# Fitting a minibinder to Mycoplasma FAD synthase

This site on Mycoplasma FAD synthase mixes hydrophobic patches with charged side chains and exposed loop backbone. A binder has to cover the nonpolar surface while offering new partners to the polar groups it takes away from water. All structures and binding effects here are computed, and none has been tested by experiment.

Target sequence: MQYFETAFSEITPISNDKKSIVTIGNFDGFHIYHQKIIRQVLKIAQEQNLNSIIISFDKKIKNFLQHKSYQPISSKFQKLDYINNNLKQLDYFYNIKVNQELILTTKQEFVEVLKTKLNVIKIIEGEDFKFGYHAEGDINYLIQEFGSDNVIVEKRDNDVSSTNIKKLLENNQNQQAQKLLGINLKK

Starting binder, 86 residues: MRLSREEAIEIVRKKLEKLLATDSEYGRKDLELIIQVLESMDDEDAYKFSEALAEALEEYNEEIVVMNADDVVEYVVDVYDKVFNQ

Backbone model:
Amino acid sequence: MQYFETAFSEITPISNDKKSIVTIGNFDGFHIYHQKIIRQVLKIAQEQNLNSIIISFDKKIKNFLQHKSYQPISSKFQKLDYINNNLKQLDYFYNIKVNQELILTTKQEFVEVLKTKLNVIKIIEGEDFKFGYHAEGDINYLIQEFGSDNVIVEKRDNDVSSTNIKKLLENNQNQQAQKLLGINLKK
Amino acid sequence: MRLSREEAIEIVRKKLEKLLATDSEYGRKDLELIIQVLESMDDEDAYKFSEALAEALEEYNEEIVVMNADDVVEYVVDVYDKVFNQ
């Protein structure tokens, strides 16, 4: 596996003529959904003799979560630990610096880099994936650029996001009941 | 002066509609559940979370390069934890 920390505009072209399969995401926690997509990338890459590529990003939005309570440094160590222990079969991992140039990158420019620098012909993403400037890139644009047989659309399994929100709702309802009874005075 | 509880929640709803791609079943479901969290809160907590979430989602939207609904939901949960579980 080759690991790169780079600006998007400075991505080093892949050195072989082999075509590639990619998945793109923030990958801040490598949750079960992410692990499923990654296993499919590795499987398809092996079956079809493609380079396997993950593109991830090195920053989250931080201004509200200011340094008092939320430190992206610990999240970066968790990401690197997962990569080193679980992704040895992967060919390329790009951790892209989030800067203003990247935020302004159009969907057309994004796809151009995938095609010309990374030799991408196949993409696996969730059905709700958005990319590029103002989130103008979507699954339909990828199908237009790569062909419907080459864009693998993953439906979310077990509805993980709704489960997390439901747990949040339960926790908040319990907290409100405690306030009405005067039990939660420690806060 | 101060927004009503319903007005504050509506601001958050509009920001989430943009980010959750609510033309999909999962996006609409996630939006509805997040709004239920806000509606289940007392007025003080609803204002506190709505204000924090509106600010955080605006920042998210300005700096996002790629997103899935799961990313947005994880961020909403992180904001809740920041506001209430410090």
């Amino acid at each position: 596996m080759q690991y790169f920390e780079t600006a998007f505009s400075e991505i080093t072209p892949i050195s072989n003529d082999k075509k590639s399969i990619v998945t793109i995401g923030n990958f801040d926690g490598f949750h079960i959904y992410h692990q499923k997509i990654i296993r499919q990338v590795l499987k398809i890459a092996q079956e079809q003799n493609l380079n396997s590529i993950i593109i991830s990003f090195d920053k989250k939005i931080k201004n509200f979560l200011q340094h008092k309570s939320y430190q992206p440094i610990s999240s970066k160590f968790q990401k690197l630990d997962y990569i080193n222990n679980n992704l040895k079969q992967l060919d390329y991992f790009y951790n892209i610096k989030v800067n203003q140039e990247l935020i302004l990158t159009t969907k057309q420019e994004f796809v151009e880099v995938l095609k010309t620098k990374l030799n991408v012909i196949k993409i696996i993403e969730g059905e709700d994936f958005k990319f590029g400037y103002h989130a103008e890139g979507d699954i339909n644009y990828l199908i237009q650029e790569f062909g419907s047989d080459n864009v693998i659309v993953e439906k979310r399994d077990n509805d993980v996001s709704s489960t997390n929100i439901k747990k949040l709702l339960e926790n908040n309802q319990n907290q409100q009941a405690q306030k009405l009874l005067g039990i939660n005075l420690k806060k | 002066m101060r927004l009503s509880r319903e007005e504050a929640i509506e601001i958050v709803r509009k920001k989430l509609e943009k980010l959750l791609a609510t033309d999909s079943e999962y996006g609409r479901k996630d939006l509805e559940l997040i709004i239920q969290v806000l509606e289940s809160m007392d007025d003080e907590d609803a204002y506190k979370f709505s204000e924090a979430l509106a600010e955080a989602l605006e920042e998210y939207n300005e700096e996002i390069v790629v997103m899935n609904a799961d990313d947005v939901v994880e961020y909403v949960v992180d904001v809740y934890d920041k506001v209430f579980n410090q």

The binder's second helix lies against target Ile165, Leu168 and Leu169. The loop between its third and fourth helices reaches target Phe57 and hydrogen-bonds to the backbone of target Lys130 and Gly132. Each variant is made from the running best and compared with it, and all mutations are in the binder.

## The central loop and its flanking helices

For this binder, E62N, I64V and A69S together are predicted to help binding. Binder Glu62 only grazes target Ile103, whereas Asn62 hydrogen-bonds to target His134. Binder residue 64 trades a marginal contact with target Ile61 for packing against target His134 and Ala135, and binder Ser69 keeps alanine's contacts with target Asp128. A closer fit around the histidine may explain the gain, though no single mutation can be credited. All three carry forward.

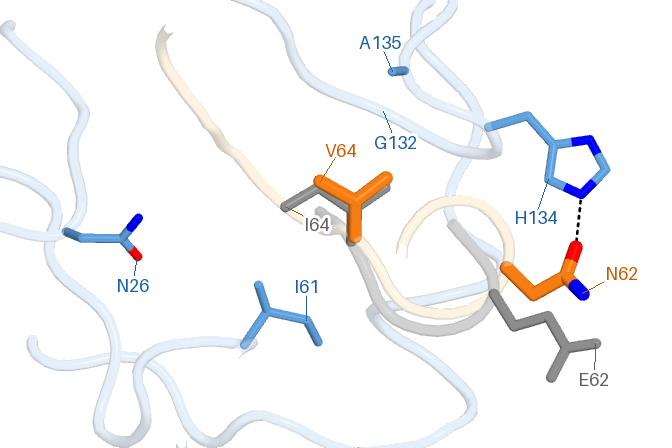
I64V and E62N near target Ile61, His134 and Ala135, with old side chains in gray, new ones in orange and target residues in blue. Only one of the repeated predictions is pictured each time, with dashes for its possible hydrogen bonds; some don't hold up in repeat predictions, and the text doesn't count them.

Incorporating V65L is expected to reduce affinity. Binder Val65 sits against target Phe57, Leu102 and Ile103. Leucine keeps the backbone hydrogen bond to target Gly132 but loses target Ile103, and binder Asn61 and Val64 lose their packing on target His134. The longer side chain may shift the loop, so valine stays.

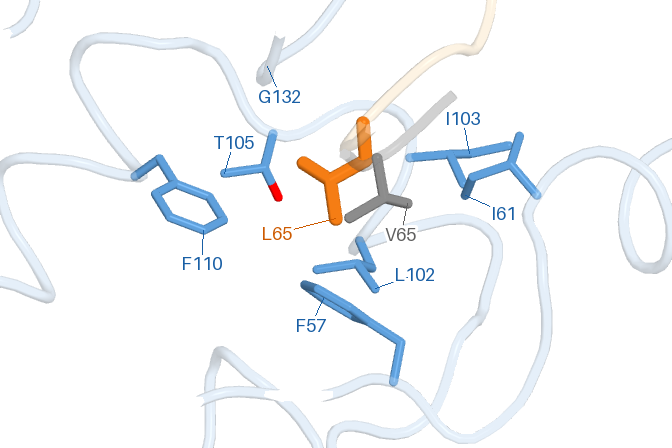
V65L among target Phe57, Leu102, Ile103 and Gly132.

The variant with N61V, E74R and Y80D is modelled as a far weaker binder than the running best. Beforehand, binder Asn61 touches target His134, binder Glu74 forms salt bridges with target Lys60 and Lys62, and binder Tyr80 lies against target Leu168 and Asn172 while hydrogen-bonding to Gln175. The variant cannot be placed reliably, so its contacts are unknown. Reversing a charge beside two lysines and replacing a packed ring with a carboxylate are both plausible costs. The set is dropped.

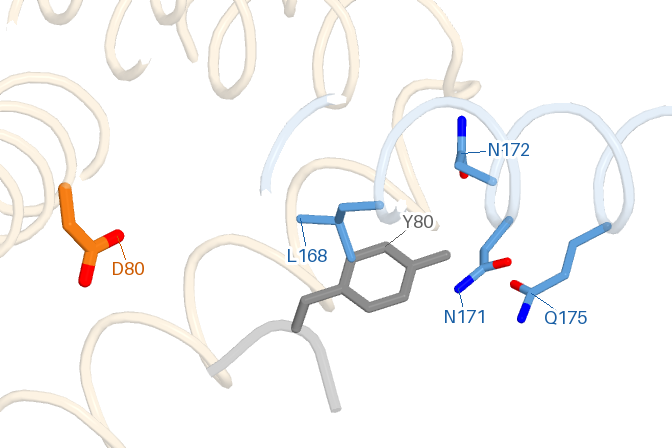
Y80D, with the variant laid onto the earlier design's pose, near target Leu168, Asn172 and Gln175.

The computed outcome of N68L is a large loss of binding. Binder Asn68 rests against target Asp128, and the leucine variant has no dependable bound arrangement. This position immediately precedes the binder's fourth helix, where a short polar side chain can cap exposed backbone NH groups. Leucine cannot, which may explain the loss. Asparagine stays.

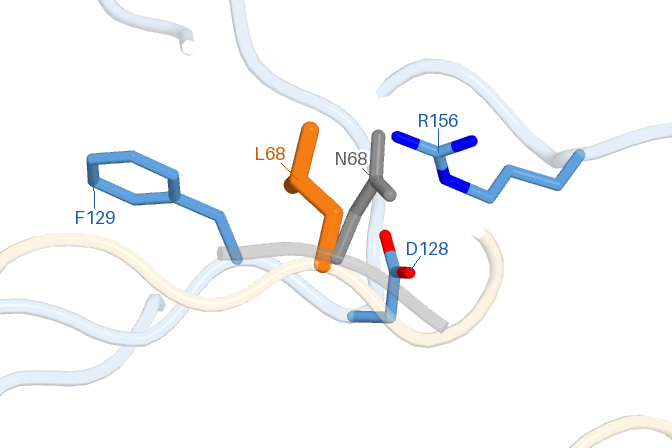
N68L beside target Asp128, Phe129 and Arg156.

## The first helix and the outer contacts

The L19E variant's modelled engagement with the target likely fades sharply. Binder Leu19, in the first helix, only brushes target Lys130 and Ala135, and the variant's placement is uncertain, so the contacts do not explain the result. A charge here might disturb the binder's own packing. Leucine is retained.

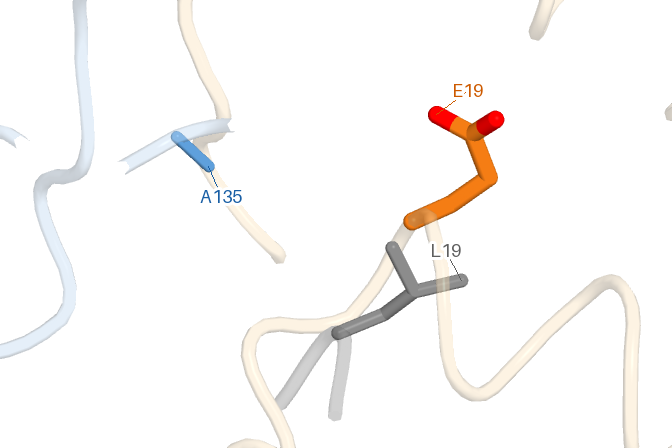
L19E near target Ala135.

Against the target, the variant with D42F, E59M and V77L is predicted to perform on par with the running best. Binder residue 42 exchanges a salt bridge to target Lys179 for packing against that lysine and target Gln176. Binder residue 59 moves from target Leu65 to Phe64, and binder Leu77 meets target Leu168 more fully than valine does. Other contacts come and go, so gains may offset losses. None of the three is kept.

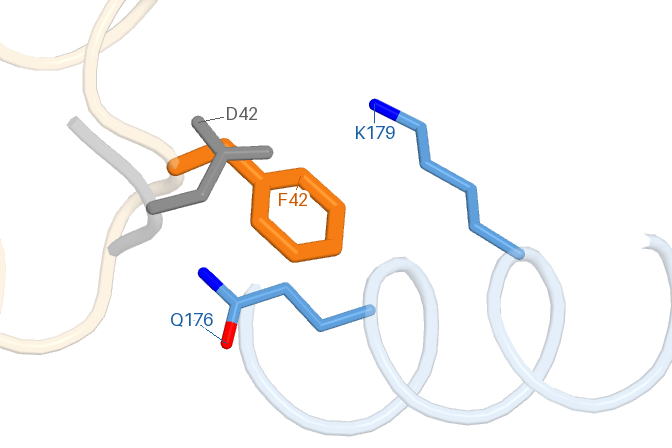
D42F beside target Gln176 and Lys179.

## Around target Asp128 and Arg156

For this binder, N68D is computed to be about binding-neutral. Where asparagine simply touches target Asp128, aspartate brings a like charge close to it but also forms a salt bridge with target Arg156. A few packing contacts are lost elsewhere. Attraction and repulsion may roughly cancel, and aspartate's ability to cap helices fits the earlier suggestion. The running best is unchanged.

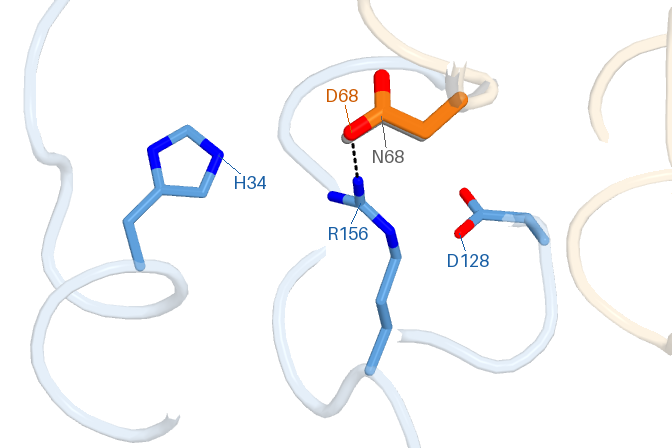
N68D near target His34, Asp128 and Arg156.

Incorporating V64Y, D70Y and N85Q is expected to reduce affinity. In the running best, binder Val64 fits against target His134 and Ala135, binder Asp70 pairs with target Arg156, and binder Asn85 hardly reaches target Gln175. No trustworthy complex emerges for the variant. Crowding at binder position 64 or loss of the salt bridge could be responsible, but the effects cannot be separated. All three are discarded.

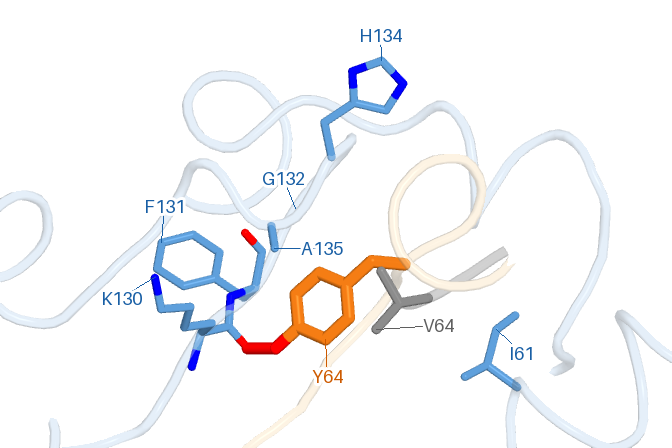
V64Y among target Ile61, Gly132, His134 and Ala135.

The Y26K variant is predicted to be a stronger binder than the running best. Binder Tyr26 leans on target Arg156. Lysine keeps that contact, reaches target Glu127 and Asp128, forms a salt bridge with target Asp159 and hydrogen-bonds to target Ser161. Binder Asp23 also gains a hydrogen bond to target Asn140. A flexible cation appears to suit this largely acidic patch despite the nearby arginine. Y26K carries forward.

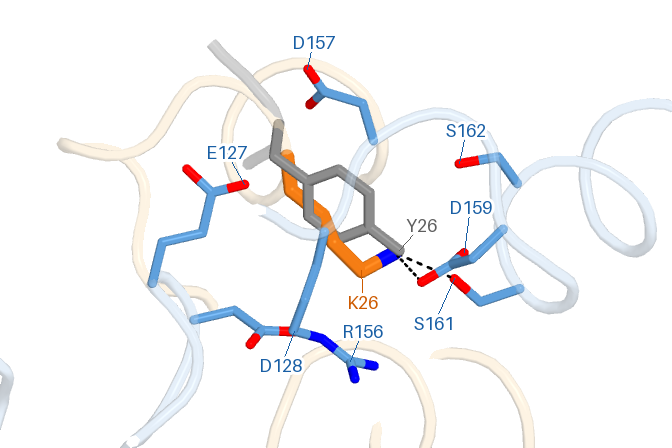
Y26K among target Glu127, Asp128, Arg156, Asp159 and Ser161.

The modelled outcome of M67T is a large gain in binding. Methionine and threonine both lie against target Lys130 and share a backbone hydrogen bond with it, so the contacts do not account for the gain. One possibility is that beta-branched threonine favors the extended backbone shape needed for this pairing. M67T joins the running best.

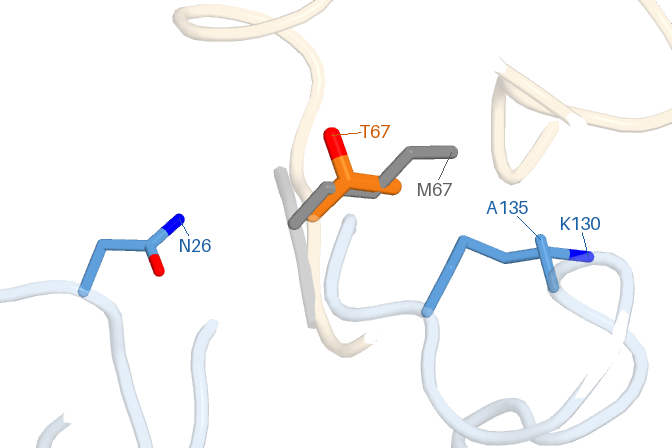
M67T near target Asn26, Lys130 and Ala135.

The N68K variant's computed engagement with the target likely fades. Lysine touches target Asp128 as asparagine does, but gains no salt bridge. It may be repelled by target Arg156, and it is a poor helix cap. Taken together, the leucine, aspartate and lysine results suggest that binder position 68 prefers a short polar side chain. Asparagine remains.

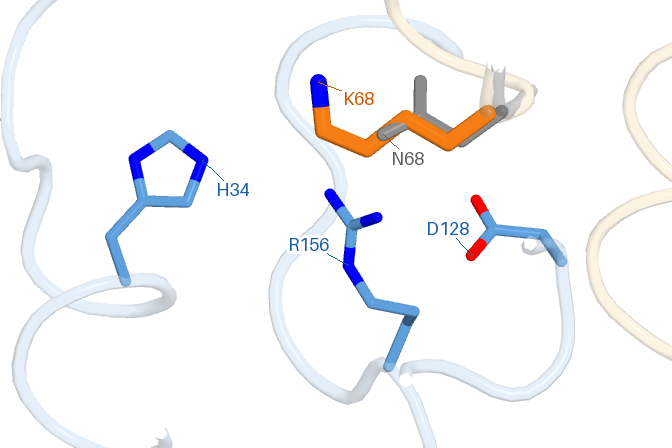
N68K near target His34, Asp128 and Arg156.

## The target's His134 loop and helical face

Against the target, the N61L variant is predicted to perform better than the running best. Both side chains contact target His134, but leucine offers its ring more nonpolar surface, which may be the advantage. Binder Glu63 also gains packing and a backbone hydrogen bond with target Tyr70, while binder Asp70 loses its contacts with target Ser161. N61L is kept.

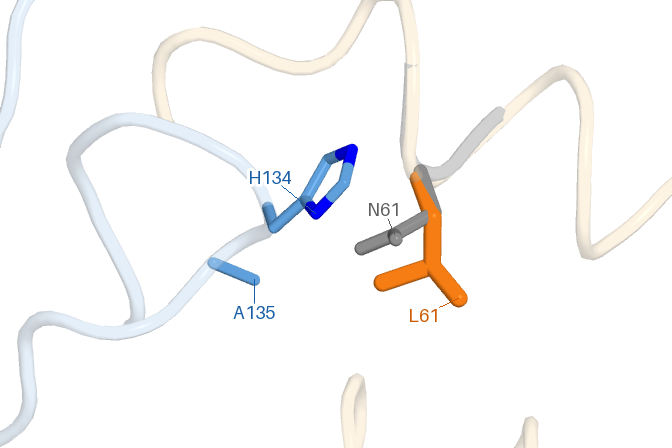
N61L beside target His134 and Ala135.

For this binder, Q36R is modelled as roughly binding-neutral. Glutamine and arginine both only skim target Leu169, and the added charge finds no partner, which probably explains the indifference. Glutamine stays.

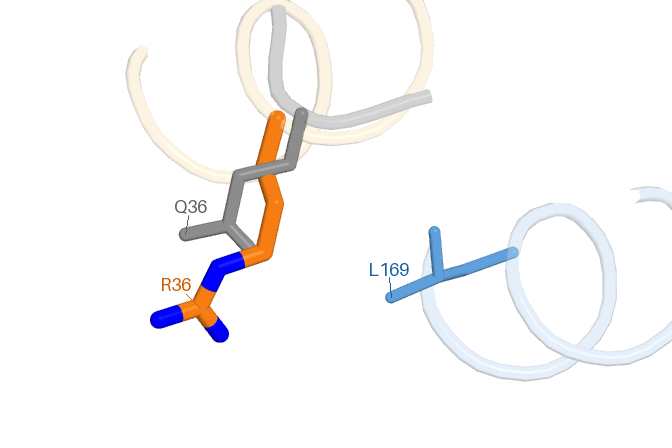
Q36R near target Leu169.

Incorporating L61V is expected to leave affinity much the same. Valine, like leucine, rests against target His134, so either aliphatic side chain seems adequate. This suggests that the earlier loss with N61V, E74R and Y80D owes more to the other two mutations, although the background differs. Leucine remains in the running best.

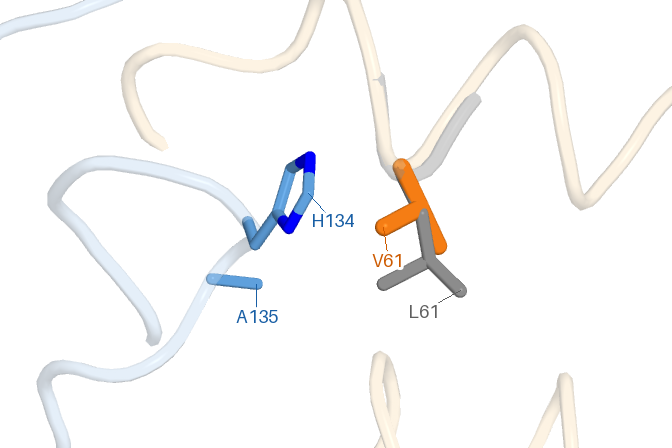
L61V beside target His134 and Ala135.

The variant with L61S, V64I and Y80G is computed to be a far weaker binder than the running best. Binder Ser61 scarcely reaches target His134. Binder Ile64 keeps target Ala135 but loses valine's contacts with target Ile61 and His134. Binder Gly80 gives up the hydrogen bond to target Gln175 and most contact with target Leu168, and binder Glu63 separates from target Ile61 and Tyr70. Packing thins in several places at once, so no one mutation can be blamed, and none is kept.

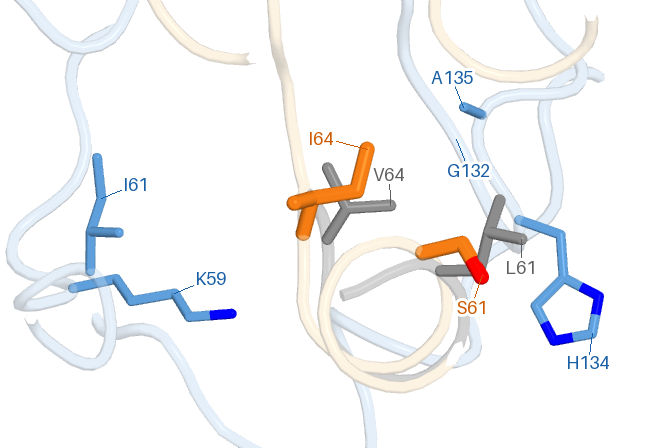
V64I and L61S near target Ile61, His134 and Ala135.

The predicted outcome of K29D is no real change in binding. Binder Lys29 sits near the like charge of target Lys166. Aspartate removes that repulsion but makes no lasting target contact, so charge here seems to matter little. The mutation is not carried forward.

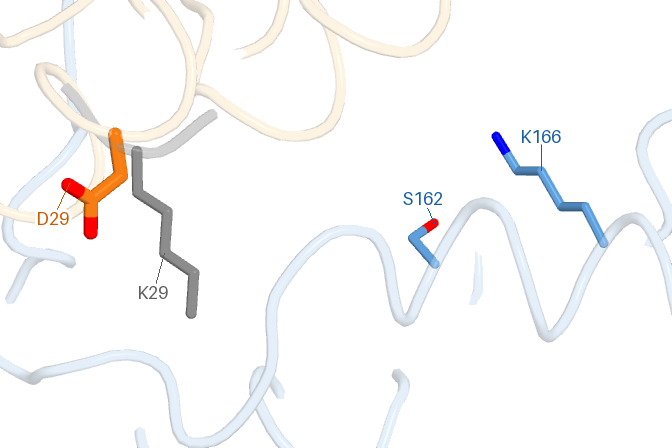
K29D near target Ser162 and Lys166.

## The whole interface

The best design overall carries Y26K, N61L, E62N, I64V, M67T and A69S. It is predicted to bind far better than the starting binder, and its interface is modelled with confidence.

Final sequence: MRLSREEAIEIVRKKLEKLLATDSEKGRKDLELIIQVLESMDDEDAYKFSEALAEALEEYLNEVVVTNSDDVVEYVVDVYDKVFNQ

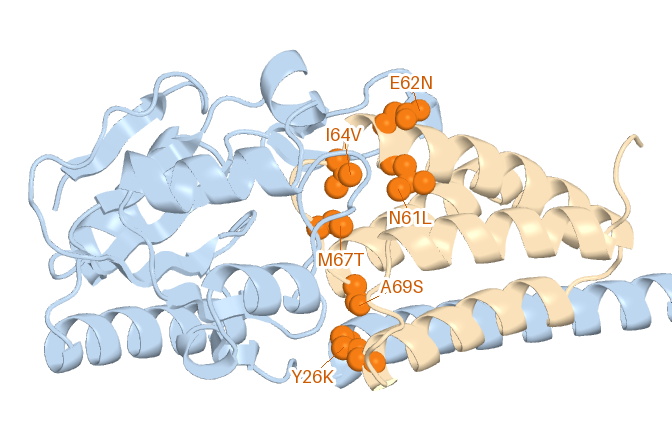
The whole final complex, with the target in pale blue, the binder in pale orange and side chains that differ from the start as orange spheres.

The predictions favor a binder loop of compact, beta-branched residues that pairs with the backbone of target Lys130 and Gly132. Binder Val64, Val65 and Val66 cover the nonpolar surface, and threonine is strongly preferred to methionine at 67. On either side, the favored design has leucine or valine at 61 and asparagine at 62, both against target His134, and a short polar residue, asparagine or aspartate, at 68.

Among the charged contacts, the predictions favor binder Lys26 near target Glu127 and Asp128. The best design also keeps binder Asp70 opposite target Arg156, binder Glu74 opposite target Lys60 and Lys62, and binder Tyr80 against target Leu168, although these three are varied only in combinations. Binder Leu33, Ile34 and Val37 cover the target's helical face but are never varied, while binder positions 29 and 36 tolerate the charge changes tried.

The predictions argue against leucine at binder position 65, leucine or lysine at 68, and glutamate at 19. With less certainty, they also disfavor a bulky residue at 64, loss of the acids at 70 and 74, and removal of the aromatic ring at 80.